Edits to a minibinder against bacterial translation initiation factor IF-1

An isoleucine on the first strand of bacterial translation initiation factor IF-1 sits at the center of this site, with an acidic N-terminal stretch beside it. The complexes of target and binder described here were modeled, so every structure and binding outcome is a prediction rather than a measurement.

Target sequence: MAKEENIEVQGTILETLPNAMFRVELENGQVILAYVSGKMRMHFIKILPGDKVTIELSPYDLTKGRITYRFK

Starting binder, 91 residues: SIDEAVEALAEKMDKKDRRDFRAIYALQKQYPKVESKEEKKNIIFLIKLLMRRIGKKHKDEIRALFDLMREKFGDSELFKELEKAYKEVFQ

The binder met that isoleucine, I7, with helices 2 and 3. Each candidate was made from the best design so far, the parent, and compared with it.

The first candidate carried R19->F in helix 2, where the arginine formed salt bridges with target E8 and E56 and a hydrogen bond to the backbone of N6. The predicted verdict was a severely impaired binder. The phenylalanine rested only against target E4, probably a poor exchange for charge pairing on such an acidic surface.

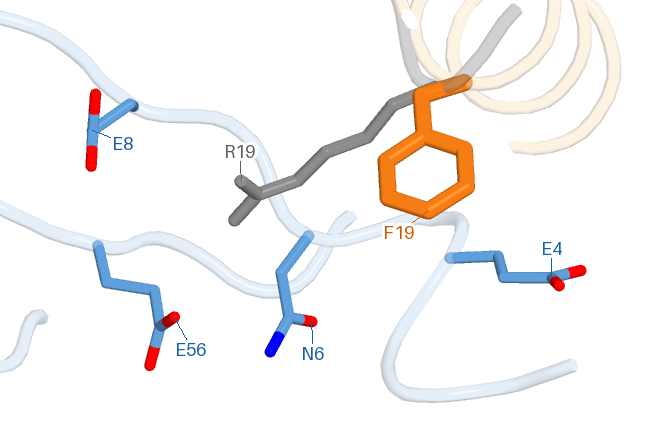
R19->F, with the old side chain in gray, the new one in orange and target E4, N6, E8 and E56 in blue. Each close-up shows one of several predicted models, with close polar atoms joined by dashes; the text counts only contacts that most of the models share.

L50->R replaced a helix 3 leucine that lay against target I7. Modeling placed it far below the parent. The variant could not be positioned reliably on the target, but a charged group would plausibly be unwelcome against that isoleucine.

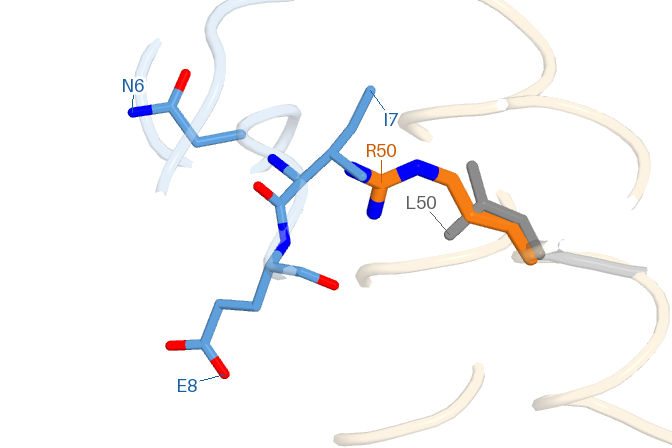
L50->R, laid onto the parent's pose, with target N6, I7 and E8.

A26->Y enlarged a helix 2 alanine nestled against target E5, P59 and Y60. Following this edit, the binder was predicted to bind much more weakly. The tyrosine still touched E5 and P59 but lost Y60, suggesting too little room for a ring.

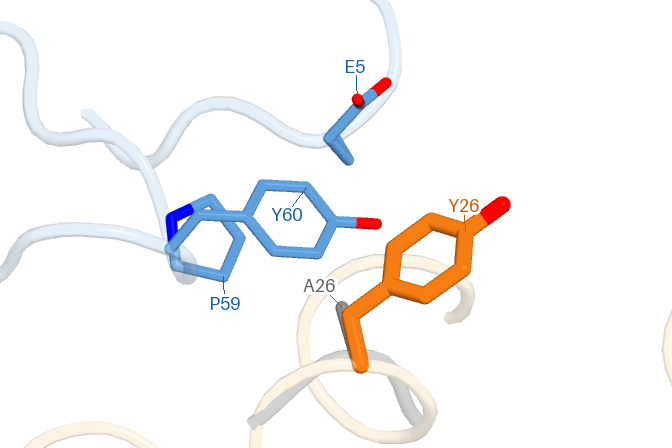
A26->Y with target E5, P59 and Y60.

L50->V shortened the leucine over target I7. For this candidate, computed binding held about steady, and the parent was retained. The valine only grazed I7, while binder R19 lost its salt bridge to target E8 and binder I43 left target L62. Given the arginine result, staying nonpolar here seemed to matter more than reach.

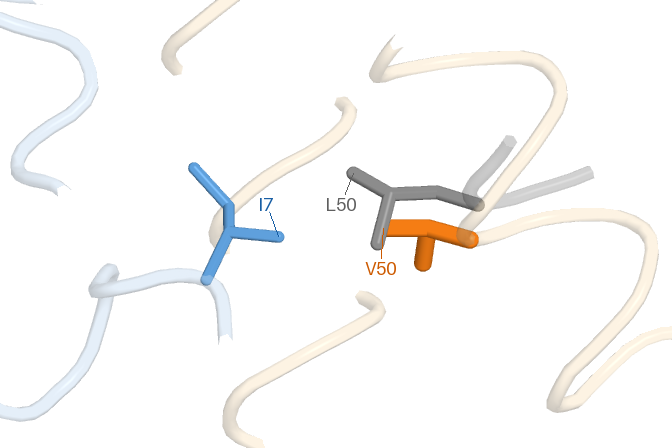
L50->V with target I7.

F45->W changed the helix 3 ring lying on target loop residues E27 and N28. In silico, the edit raised affinity, and this candidate became the parent. The tryptophan covered the same residues, and binder N42 gained hydrogen bonds to target N28 and Q30, although binder I43 lost target L62. The broader ring may have seated this part of the helix better against the loop.

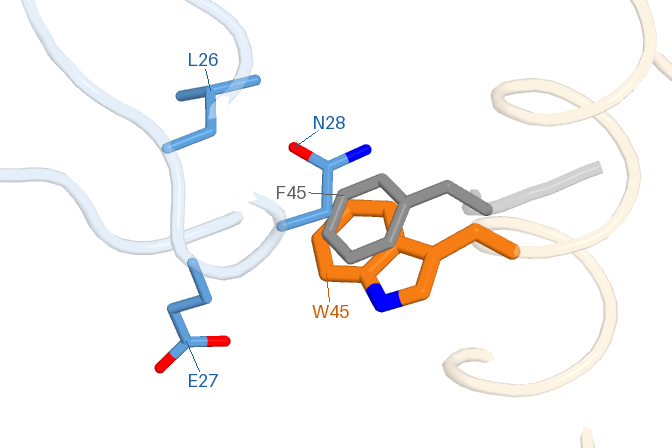
F45->W with target L26, E27 and N28.

A23->E altered a helix 2 alanine that sat against target I7. When it came to this edit, predicted binding got much worse. The glutamate contacted target E5, N6 and I7 and hydrogen bonded to the N6 backbone, and binder W45 reached target V9. Crowding a negative charge between an isoleucine and acidic neighbors likely cost more than those contacts returned.

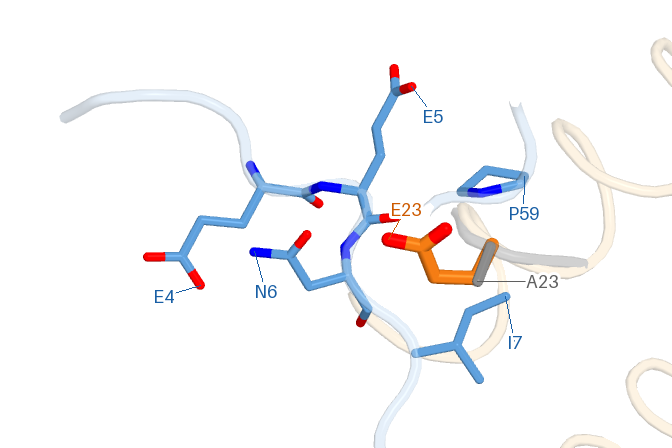
A23->E with target E4, E5, N6, I7 and P59.

L49->V trimmed a helix 3 leucine that only brushed target V9. The computed verdict was an impaired binder. The valine had no consistent contact with the target, though binder I43 and W45 picked up target L62 and V9, respectively. The contacts explained little; valine's beta branching, which helices disfavor, may have been responsible.

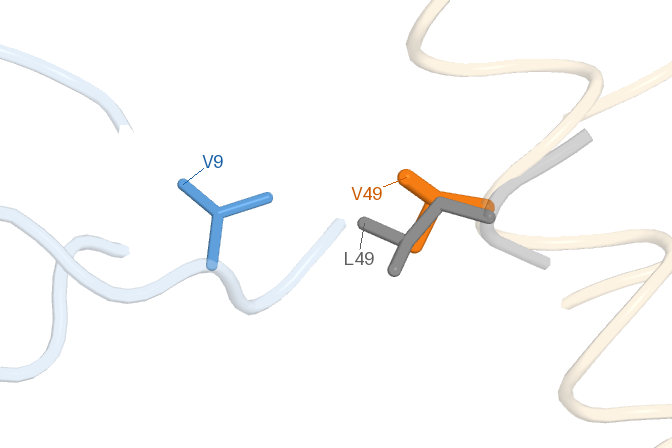
L49->V with target V9.

A26->Q replaced the alanine that, in this parent, touched target E5 and P59. The prediction put it below the parent. The glutamine lay against E5, P59 and Y60 and hydrogen bonded to E5 and Y60, while binder R19 gained target E4 and binder I43 gained target L62. As with tyrosine, bulk seemed to be the problem, and hydrogen bonds did not offset it.

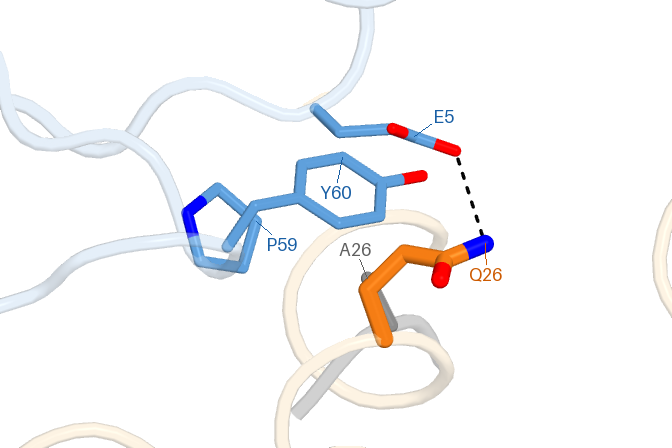
A26->Q with target E5, P59 and Y60.

R19->P removed an arginine that, in this parent's model, only skimmed target K3, E4, E5, N6 and E8. After the edit, the binder was expected to bind more weakly. The proline made glancing contact with E4 and E5. Losing a positive charge near the acidic stretch probably hurt, and proline may also have strained the helix.

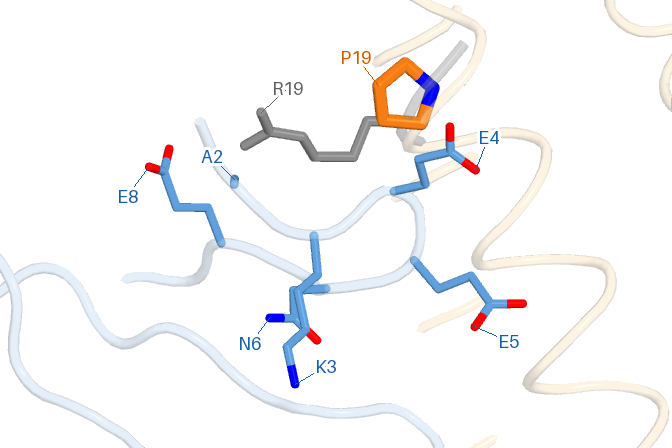
R19->P with target A2, K3, E4, E5, N6 and E8.

A26->K put a long, positive side chain in place of the alanine beside target E5 and P59. For this edit, predicted binding was far lower. The lysine formed a salt bridge with E5, touched P59 and hydrogen bonded to target Y60, and binder R19 settled against target E4. Even a complementary charge apparently could not pay for the extra size.

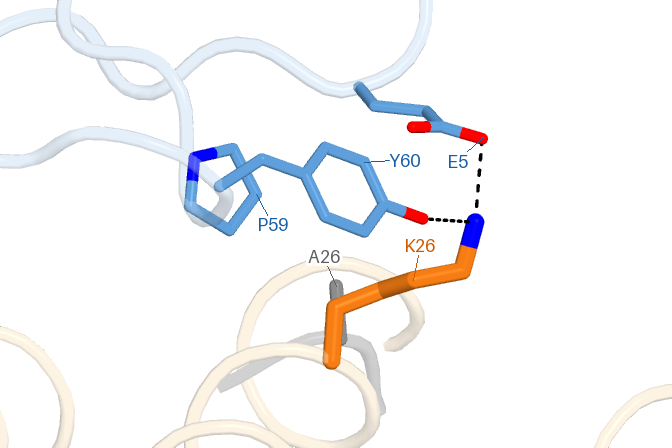
A26->K with target E5, P59 and Y60.

L49->I swapped the leucine at the fringe of target V9 for its isomer. In silico, affinity fell. The isoleucine touched V9 just as lightly, and binder W45 gained target L26, so the contacts offered no clear cause. Isoleucine shares valine's beta branching, which suggested that helix 3 preferred leucine's shape.

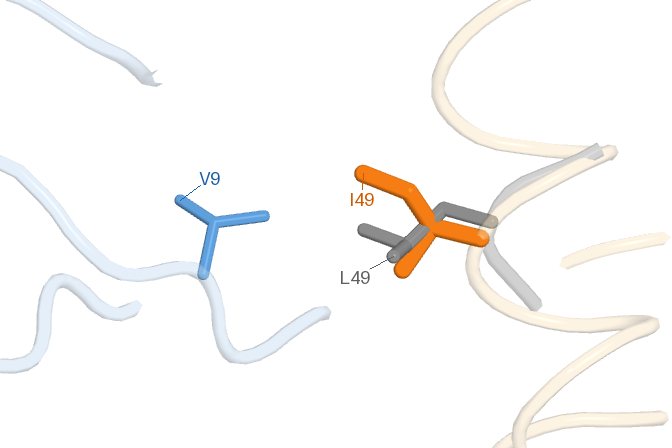
L49->I with target V9.

N42->F replaced the helix 3 asparagine that hydrogen bonded to target N28 and Q30. With this edit, modeled binding got better, and the candidate, carrying both F42 and W45, became the parent. The ring lay against target L26, Q30, I32, L57 and L62, and binder I43 regained L62. Covering this largely hydrophobic patch was probably worth more than the lost hydrogen bonds, for which water competes.

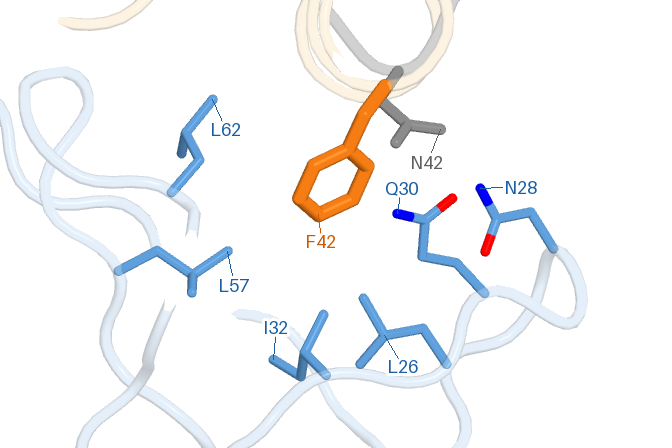
N42->F with target L26, N28, Q30, I32, L57 and L62.

K16->E reversed the charge of a helix 2 residue that had no consistent contact with the target. The predicted verdict was an equivalent binder, and the edit was not kept. The glutamate also stayed clear of the target, presumably too distant for its charge to matter.

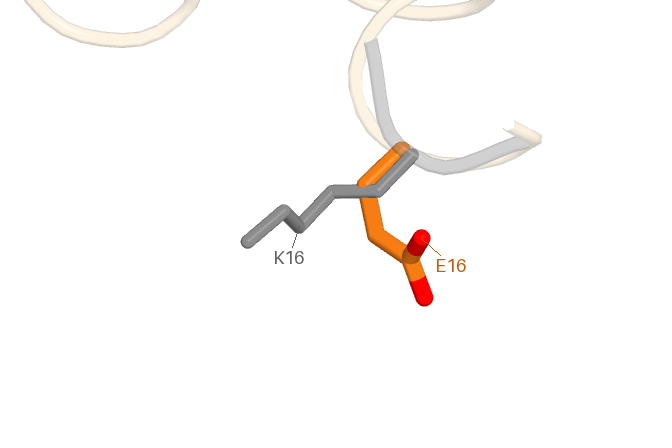
K16->E, with no target residue near enough to draw.

R19->K changed the arginine, which in this parent again paired with target E8 and E56 and bonded to the N6 backbone. Modeling placed it about level with the parent, which stayed. The lysine instead hydrogen bonded to the backbone of target K3 and leaned on E4 and N6. Set beside phenylalanine and proline, this suggested that positive charge mattered more than any particular salt bridge.

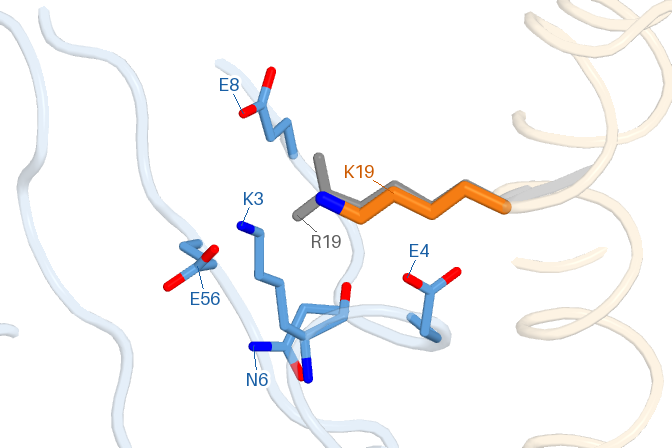
R19->K with target K3, E4, N6, E8 and E56.

E81->D shortened a helix 5 glutamate outside the interface. Following this edit, the binder was predicted to bind about as strongly as before, so the parent stood. The aspartate kept the charge and likewise found no partner on the target, which likely explained the indifference.

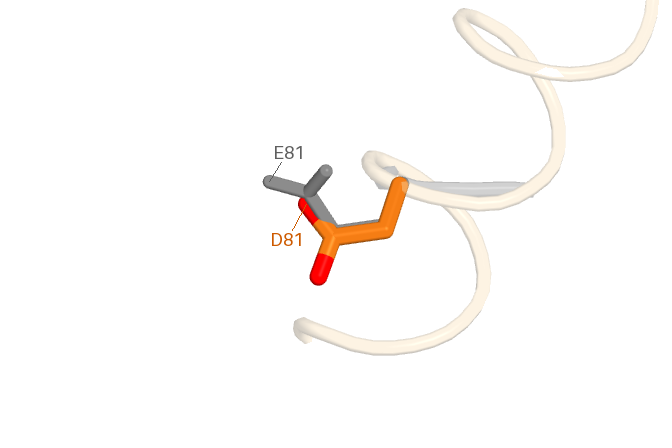
E81->D, with no target residue close enough to show.

R53->K exchanged a helix 3 arginine that hydrogen bonded to the backbone of target E8. For this candidate, computed binding was essentially steady, and the arginine was retained. The lysine made the same bond, so either donor appeared to serve.

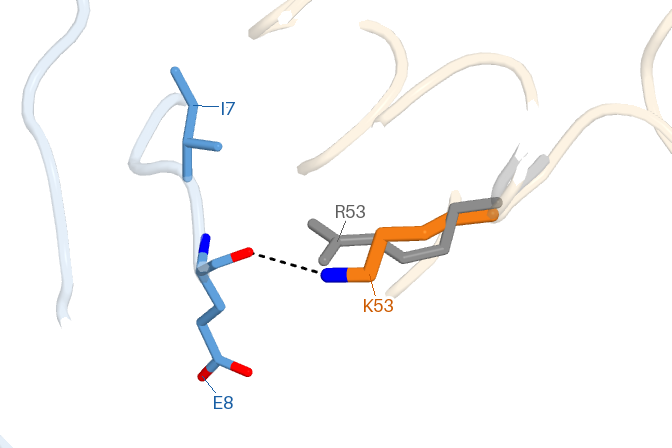
R53->K with target I7 and E8.

R22->A cut back a helix 2 arginine that formed a salt bridge with target E4. In silico, affinity hardly changed, and the edit was not carried forward. The alanine only grazed target E4 and E5, and binder R19 lost its bridge to target E8. These ion pairs probably contributed little, as is common for those exposed to water.

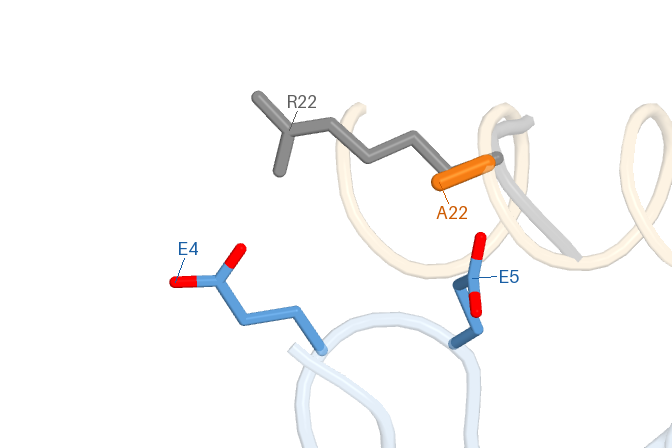
R22->A with target E4 and E5.

L46->T replaced a helix 3 leucine set among target I7, L57 and L62. When it came to this candidate, predicted binding got far worse. The threonine reached only I7, and binder A26 lost target E5. A shorter, polar side chain likely left the hydrophobic center of the interface underfilled.

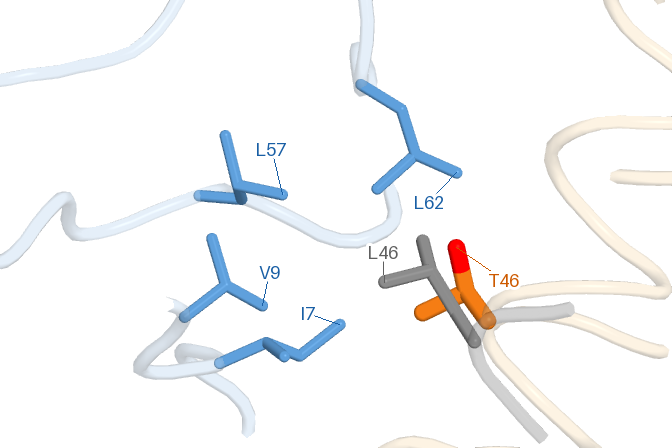
L46->T with target I7, V9, L57 and L62.

The best design overall combined F45->W and N42->F. It was predicted to bind far better than the starting binder, and its interface was modeled with confidence.

Final sequence: SIDEAVEALAEKMDKKDRRDFRAIYALQKQYPKVESKEEKKFIIWLIKLLMRRIGKKHKDEIRALFDLMREKFGDSELFKELEKAYKEVFQ

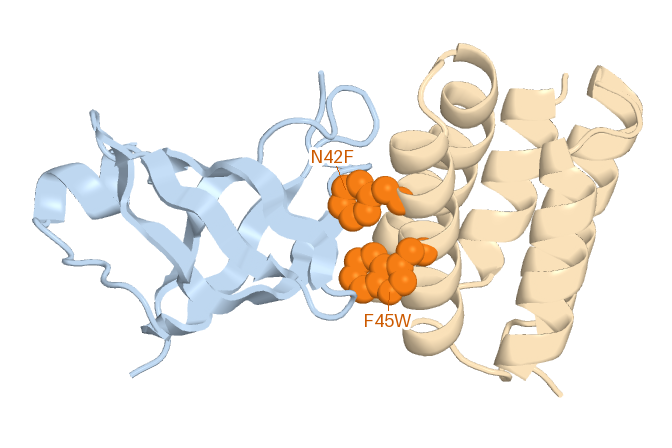
The final complex, with the target in pale blue, the binder in pale orange and binder F42 and W45 as orange spheres.

Against IF-1, the predictions favored a hydrophobic face on binder helix 3: phenylalanine at 42 over target L26, I32, L57 and L62, tryptophan at 45 along target L26 to N28, leucine at 46 among target I7, L57 and L62, and a nonpolar residue at 50 beside I7. Leucine was preferred at 49 despite its marginal contact, and either arginine or lysine served at 53. On helix 2, they favored alanine at 23 and 26 and a positive side chain at 19 facing the target's acidic stretch. Binder L27, Q30 and I43 also lay in the interface but went untested, while positions 16, 22 and 81 tolerated the one edit each received. The predictions argued against glutamate at 23, larger residues at 26, short polar or charged replacements for the leucines around target I7, beta branching at 49 and loss of the positive charge at 19.